# Substitutions in a minibinder against the copper chaperone PCu(A)C

Target, the bacterial copper chaperone PCu(A)C: MKRRWMMVLLAAALTGAAAQATAEQAPMGVSLERPWARASIGTSRPAAAYLTIINRGLEPARLVDITTPLAGRAEVHLTVKTDNVMRMEQVERLDVPPGGRVVFEPGGLHIMLLDLRQPLTKGGTLPLTLRFSGGGSIDASVPVFGPGARGPDR

Starting design, a minibinder of 94 residues: SDDKIENEKLAKELEKIIKILIKEFEAWLKIVIKKGNPPKLAFDLMDFIFLFKELLEIVEEDASQAKNAKKLLEDIIEDFEDNVQDELIKVLNQ

In silico complex, binder last:
């Protein structure tokens, strides 16, 4: 009798804990997909990281800051091609529309890592924090691939 | 001093190889541009040329980086072979 009663109480406690663990959603409806970075050429040259920002929310998501402990600065840049000449322009504000997505890829948008404190090495990881207006943030552990990589699948 | 001499010899060899690669990729880029608007392939070739030029600068500035530069060059070539070479061959054979 008492042993069965104790087993019922234990099951109820575990069920309660499990229910609490499953109640939470992402705070902003914003998530990252396919994060990856290229290995750097030493520390004296910038490195590049890529990802997709997905906004499933009803409001625009504005990316306002990117930080990593491995670099002095991280900036959003866009590669612009004019008459077979490539130029990079800093994007100071990036908005992800409601229900939309923004893709970072070679030849387009990228996260430029400046003043590297250590080399990014193939097979390593890059910790990134993306911060949005309104106070939300996303931490990512970004895998590092070769210096000429085109994505995490190759 | 043996490591220093080995690094200086390797650096000279890498400079030679990287300069040849730049010239070959630039020649391929010209062909690819002639065959059409600058496609994704032309952009990829420009990107590899940039990487080779950055690597060349490191090797020219500091021979002690020669072993690291060799590893980076091998990784760059592997990335080209894995991601770009097949499409380049298709375009060159048109």

The site on the target consists largely of loops, with contributions from neighbouring strands. Its basic residues include Arg38, Arg45, Lys122, Arg150 and Arg154, while Ile41, Met86, Pro106 and Pro147 offer nonpolar surface. The binder meets this site with helices 2 and 3, and helix 3 lies along the target loop that runs from Gly146 to Arg150.

All structures and effects on binding described here come from computation, and none has been measured. Each trial is built on the running best and compared with it, beginning with the starting design.

## Helix 3 and the loop around target Pro147

Trial 1 makes p.Ile76Leu in helix 3, where the binder's isoleucine rests against target Pro147. The substitution is predicted to strengthen the interaction with the target, and the variant becomes the running best. Leu76 keeps the proline contact. Elsewhere, binder Glu61 gains a salt bridge to target Arg45, and binder Asp79 stops packing against target Ala149. Leucine branches farther from the backbone and generally suits a helix better, so it may let the binder settle differently, although the local contacts show no clear cause.

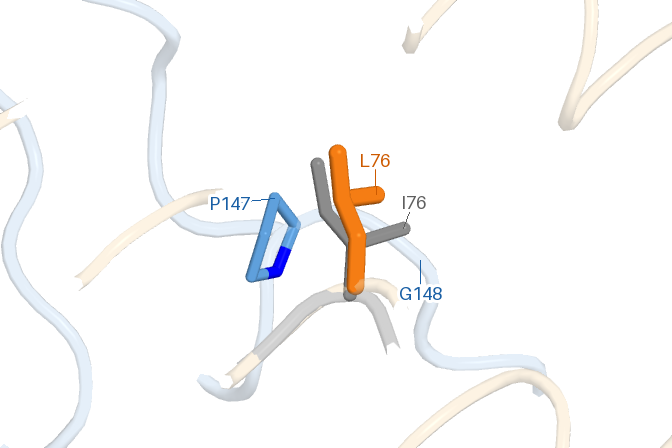
The p.Ile76Leu site beside target Pro147 and Gly148, with the old side chain in gray, the new one in orange and target residues in blue. In every panel, a dashed line is a polar contact in that particular model; the discussion ignores those that don't recur across predictions.

Trial 2 applies the same exchange to the next residue, p.Ile77Leu, where the isoleucine has no lasting contact with the target. Incorporating it is expected to leave affinity about the same, and the running best is retained. Leu77 also makes no sustained contact, which probably explains why this conservative exchange matters so little.

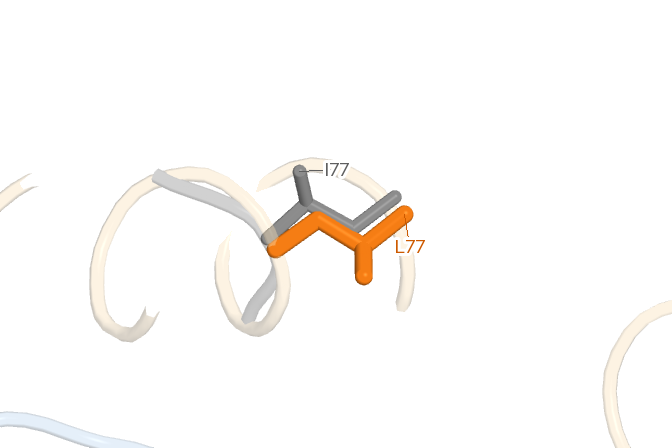
The p.Ile77Leu site, with no target residue near enough to be drawn.

Trial 3 combines p.Phe50Tyr in helix 2 with p.Asp79Phe in helix 3. Binder Phe50 only grazes target Met86, whereas Asp79 lies against target Gly146 and Gly148 and hydrogen bonds to the backbone of Gly148 and Ala149. The computed result is far weaker binding, and the pair is discarded. The variant cannot be placed reliably on the target, so its contacts are unknown. A phenyl ring cannot replace the hydrogen bonds of aspartate and may crowd the loop, making position 79 the likelier cause, but neither substitution is tested alone.

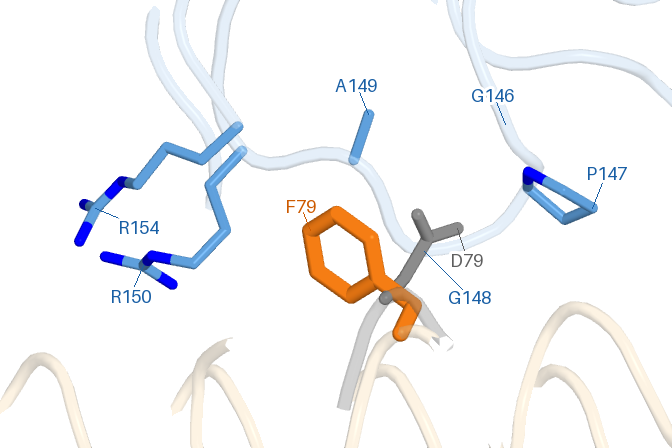
The p.Asp79Phe site with target Gly146 through Arg150 and Arg154.

Trial 4 introduces p.Asp75Lys at a helix 3 residue that forms a salt bridge with target Lys122 and touches Pro147. In the prediction, this renders the binder far less potent at binding the target, and Asp75 is kept. Again no dependable bound arrangement emerges. Reversing the charge probably turns an attraction to Lys122 into a repulsion, on a surface already rich in positive charge.

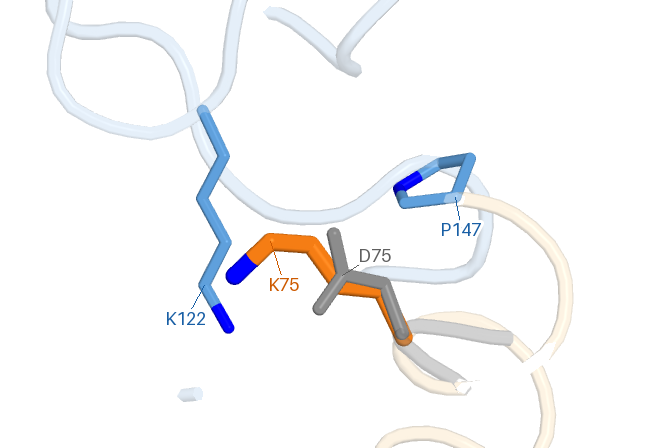
The p.Asp75Lys variant laid onto the earlier design's pose, beside target Lys122 and Pro147.

## The surfaces around target Arg45 and Arg150

Trial 5 pairs p.Glu54Gln in helix 2 with p.Asn83Gly in helix 3. In the running best, Glu54 lies against target Arg45 and forms a salt bridge with it, and Asn83 contacts target Arg150 and Arg154. Together the substitutions strengthen the modelled interaction, and both are carried forward.

Gln54 stays against Arg45 without the salt bridge, and Gly83 only brushes Arg150 and Arg154. Binder Asp79 regains its packing against target Ala149, while target Arg150 loses a backbone hydrogen bond with binder Asp44 and its packing with binder Asp47. These changes are mostly losses and do not readily explain the gain, which cannot be assigned to either substitution from this trial.

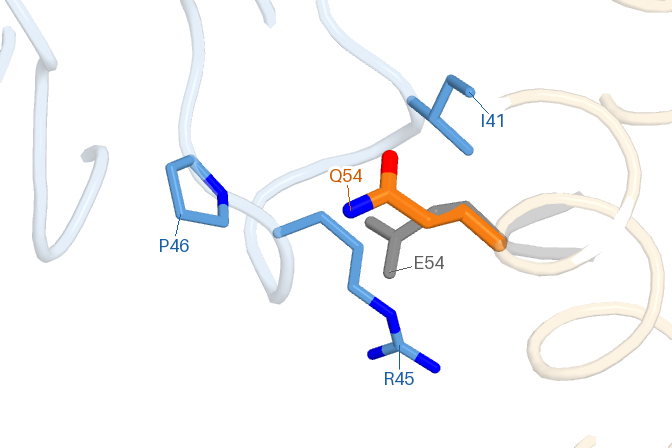
The p.Glu54Gln site with target Ile41, Arg45 and Pro46.

Trial 6 makes p.Asp44Glu in helix 2, where the binder's aspartate forms a salt bridge with target Arg150. Incorporating it is predicted to reduce affinity, so Asp44 stays. Glu44 still touches Arg150 but no longer forms the salt bridge, and binder Met46 picks up a contact with target Val85. Since the charge is unchanged, the likely problem is geometry: the extra methylene may carry the carboxylate out of position for pairing.

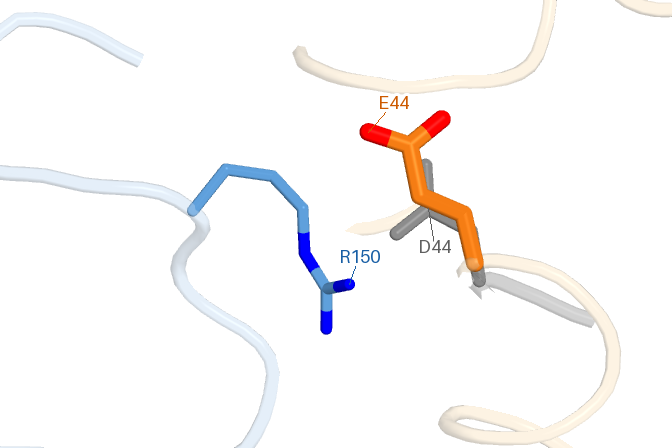
The p.Asp44Glu site beside target Arg150.

Trial 7 introduces p.Ile58Tyr in helix 2, where the isoleucine now makes only glancing contact with target Ile41, Ser44 and Arg45. Tighter binding is computed for this variant, and it becomes the running best. Tyr58 settles against target Ile41 and Gly42, and binder Gln54 gains a backbone hydrogen bond with target Arg45. The longer, flat side chain plausibly covers loop surface that isoleucine scarcely reaches, especially at a glycine, where no side chain shields the backbone.

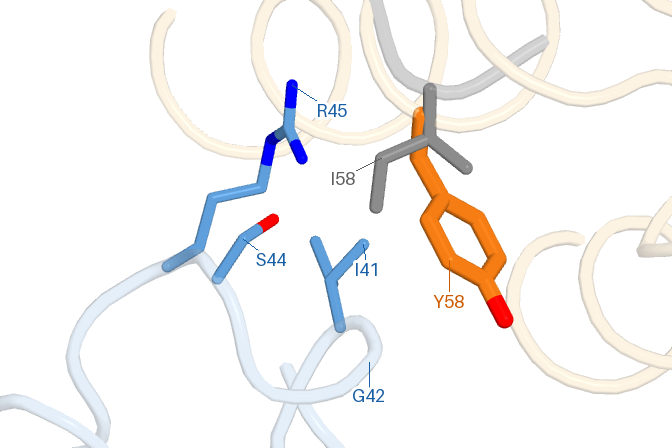
The p.Ile58Tyr site with target Ile41, Gly42, Ser44 and Arg45.

## Helix 3 from target Pro147 to Arg154

Trial 8 tests p.Leu76Ile, restoring the starting residue where leucine contacts target Pro147. This renders the binder neither clearly more nor clearly less potent in predicted binding, and the running best keeps Leu76. Ile76 holds the same proline contact, and binder Leu51 gains contacts with target Ile41 and Pro147. The advantage of leucine in trial 1 therefore seems to depend on the surrounding sequence, and the added Leu51 contacts may compensate here.

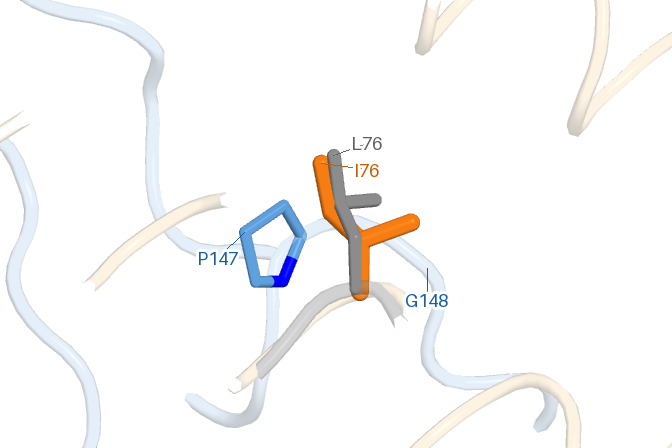
The p.Leu76Ile site beside target Pro147 and Gly148.

Trial 9 combines p.Glu61Asp in helix 2 with p.Leu76Phe. Binder Glu61 forms a salt bridge with target Arg45, and Leu76 sits against target Pro147. The pair is predicted to weaken the interaction greatly and is not adopted.

Asp61 preserves the salt bridge, Phe76 reaches target Gly148 as well as Pro147, and binder Leu51 again meets target Ile41 and Pro147. However, target Arg150 loses its salt bridge with binder Asp47 and its contact with binder Phe48, and now lies near the like charge of binder Lys40. Binder Phe43 also loses contact with target Pro106. The bulky ring may shift the binder enough to disturb helix 2, although a contribution from the shorter Asp61 cannot be excluded.

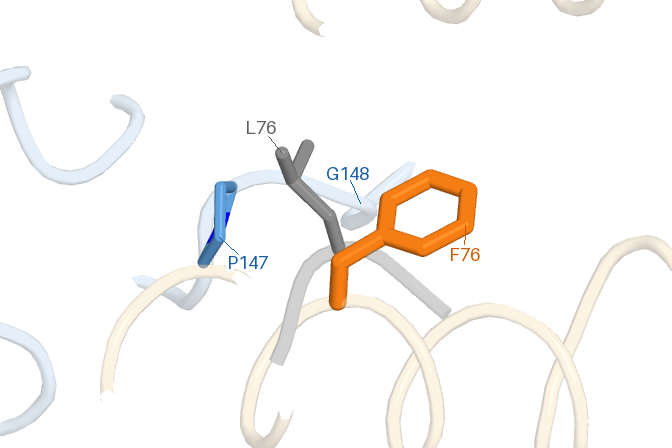
The p.Leu76Phe site beside target Pro147 and Gly148.

Trial 10 makes p.Glu74Asp and p.Gly83Asn, both in helix 3. Binder Glu74 has no persistent partner on the target, and Gly83 only skims target Arg150. Incorporating both is not expected to alter affinity appreciably, and neither is kept.

Asp74 likewise finds no partner. Asn83 lies against target Arg150 and Arg154 and hydrogen bonds to the latter. The Arg150 contacts that binder Asp44 and Asp47 lost in trial 5 return, while binder Asp79 gives up its packing against target Ala149. These changes may offset each other. The result hints that Gln54 matters more than Gly83 in trial 5, but the accompanying substitution leaves this uncertain.

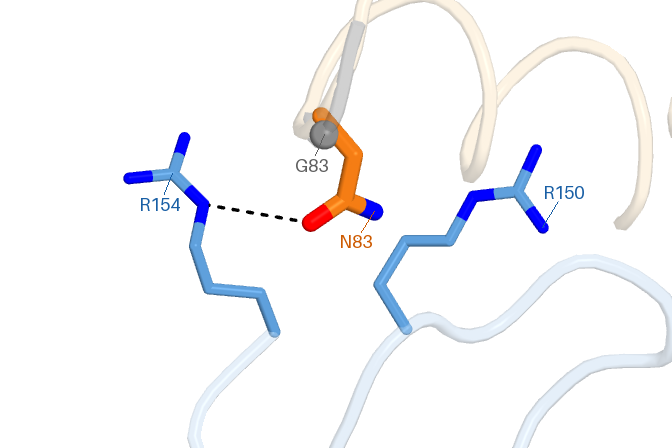
The p.Gly83Asn site with target Arg150 and Arg154.

## Helix 2 between target Met86 and Arg45

Trial 11 introduces p.Phe43Met, replacing a binder ring that lies against target Met86, Pro106 and Gly107. Computed binding is essentially unaltered, and Phe43 stays. Met43 keeps the contacts with Met86 and Gly107 but not with Pro106, which suggests that a flexible nonpolar side chain covers enough of this patch.

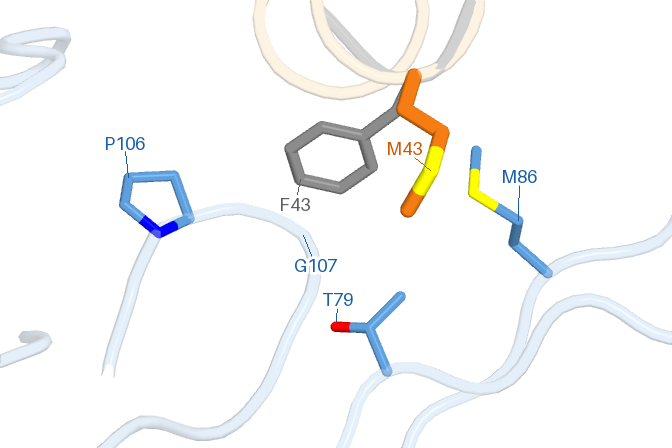
The p.Phe43Met site with target Thr79, Met86, Pro106 and Gly107.

Trial 12 pairs p.Phe43Tyr, at the same patch, with p.Glu57Asp, where the binder's glutamate forms a salt bridge with target Arg45. The pair leaves the binder about as potent in modelled binding, and the running best is unchanged. Tyr43 retains the contacts of phenylalanine and adds a hydrogen bond to the backbone of target Gly107, while the shorter Asp57 hardly reaches Arg45. A gain and a loss may cancel, or both may be minor.

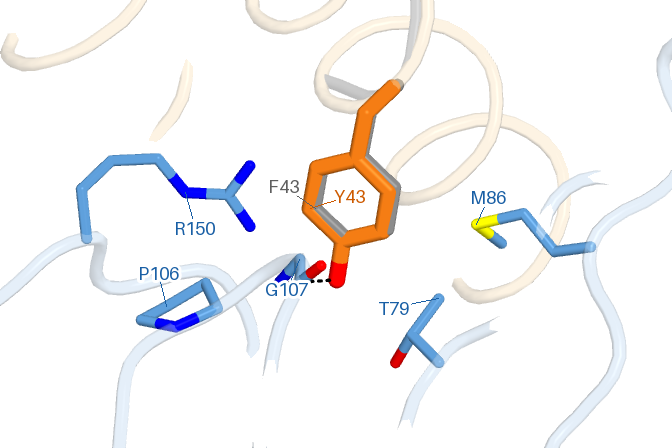
The p.Phe43Tyr site with target Thr79, Met86, Pro106, Gly107 and Arg150.

Trial 13 makes p.Glu61Ser at another binder glutamate that pairs with target Arg45. The substitution is predicted to leave the strength of the interaction much as it is, and it is not carried forward. Ser61 has only marginal contact with Arg45. The salt bridge may be dispensable because binder Gln54 and Glu57 remain available to engage that arginine.

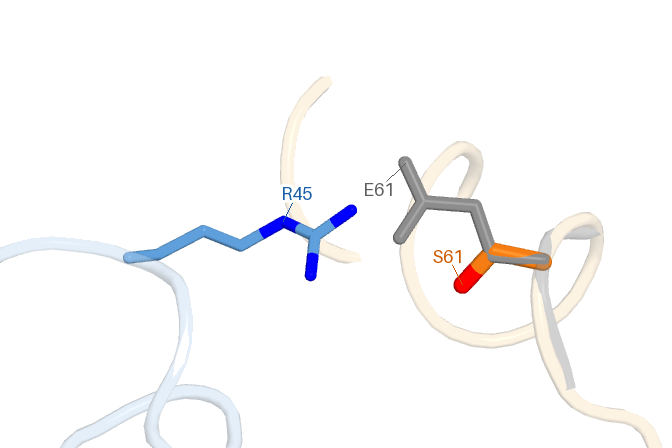
The p.Glu61Ser site beside target Arg45, with the old binder laid onto the new pose.

Trial 14 replaces the same partner of target Arg45 through p.Glu61Ala. Incorporating it has no clear effect on expected affinity, and Glu61 remains. Ala61 makes no stable contact with the target, while binder Leu72 gains one with target Pro147. Like the serine variant, this suggests that the salt bridge at position 61 adds little.

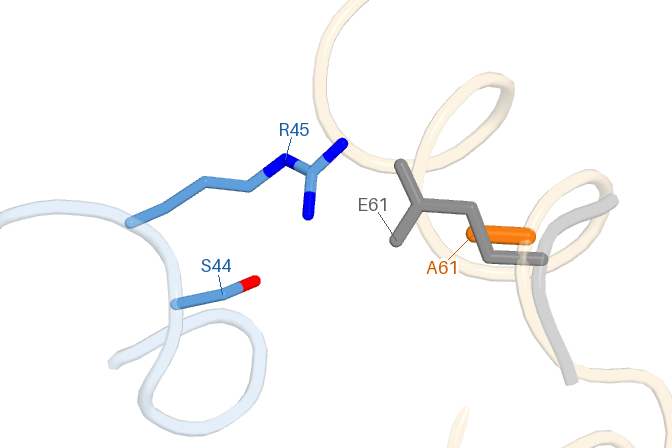
The p.Glu61Ala site with target Ser44 and Arg45.

Trial 15 introduces p.Ala42Lys in helix 2, where the binder's alanine lightly touches target Lys81. Computed binding is about the same, and the running best stands. Lys42 hydrogen bonds to target Asn84 and to the backbone of target Asp83. These bonds may only repay the cost of ordering a long side chain and displacing its water.

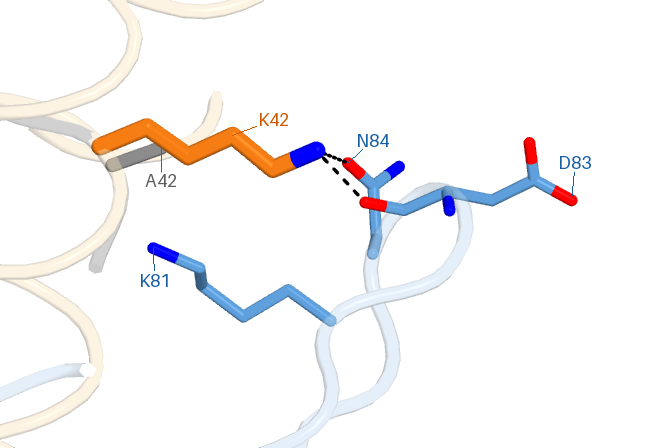
The p.Ala42Lys site with target Lys81, Asp83 and Asn84.

## The whole interface

The overall best is the design from trial 7, which carries p.Glu54Gln, p.Ile58Tyr, p.Ile76Leu and p.Asn83Gly. It is predicted to bind far better than the starting design, and its interface is modelled with confidence.

Final design: SDDKIENEKLAKELEKIIKILIKEFEAWLKIVIKKGNPPKLAFDLMDFIFLFKQLLEYVEEDASQAKNAKKLLEDLIEDFEDGVQDELIKVLNQ

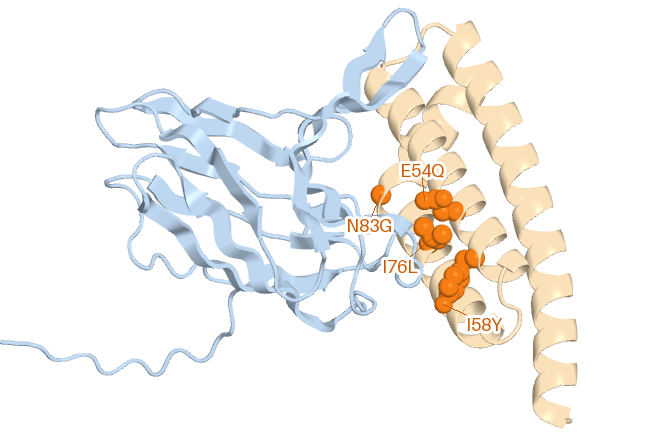
The whole final complex, with the target in pale blue, the binder in pale orange and the side chains that differ from the start as orange spheres.

The predictions favor a binder that meets this basic site with well-placed acidic side chains. Binder Asp44 pairs with target Arg150, Asp47 with target Arg38 and Arg150, and Asp75 and Glu78 with target Lys122, while binder Asp79 hydrogen bonds to the target backbone at Gly148 and Ala149. Charge appears less critical around target Arg45, where the binder keeps Glu57 but accommodates neutral Gln54 and either serine or alanine at position 61.

Among the packing positions, the predictions favor tyrosine at binder position 58, against target Ile41 and Gly42, with binder Leu55 and Leu72 also covering Ile41. Position 76 suits a medium aliphatic residue against target Pro147, and binder Phe48 covers target Gly148 and Arg150. Position 43, which joins binder Met46 on target Met86, accepts phenylalanine, methionine or, in the pair tested, tyrosine.

The predictions argue against a positive charge at binder position 75 and a longer acid at 44. Phenylalanine at 76 or 79 is also suspect, although each appears only alongside another substitution. Added hydrogen bonds from positions 42, 43 and 83 bring no clear predicted gain in the variants tried, so the favored approach is to preserve the acidic contacts with target Lys122 and Arg150 while fitting closely against the loops at target Ile41 and Pro147.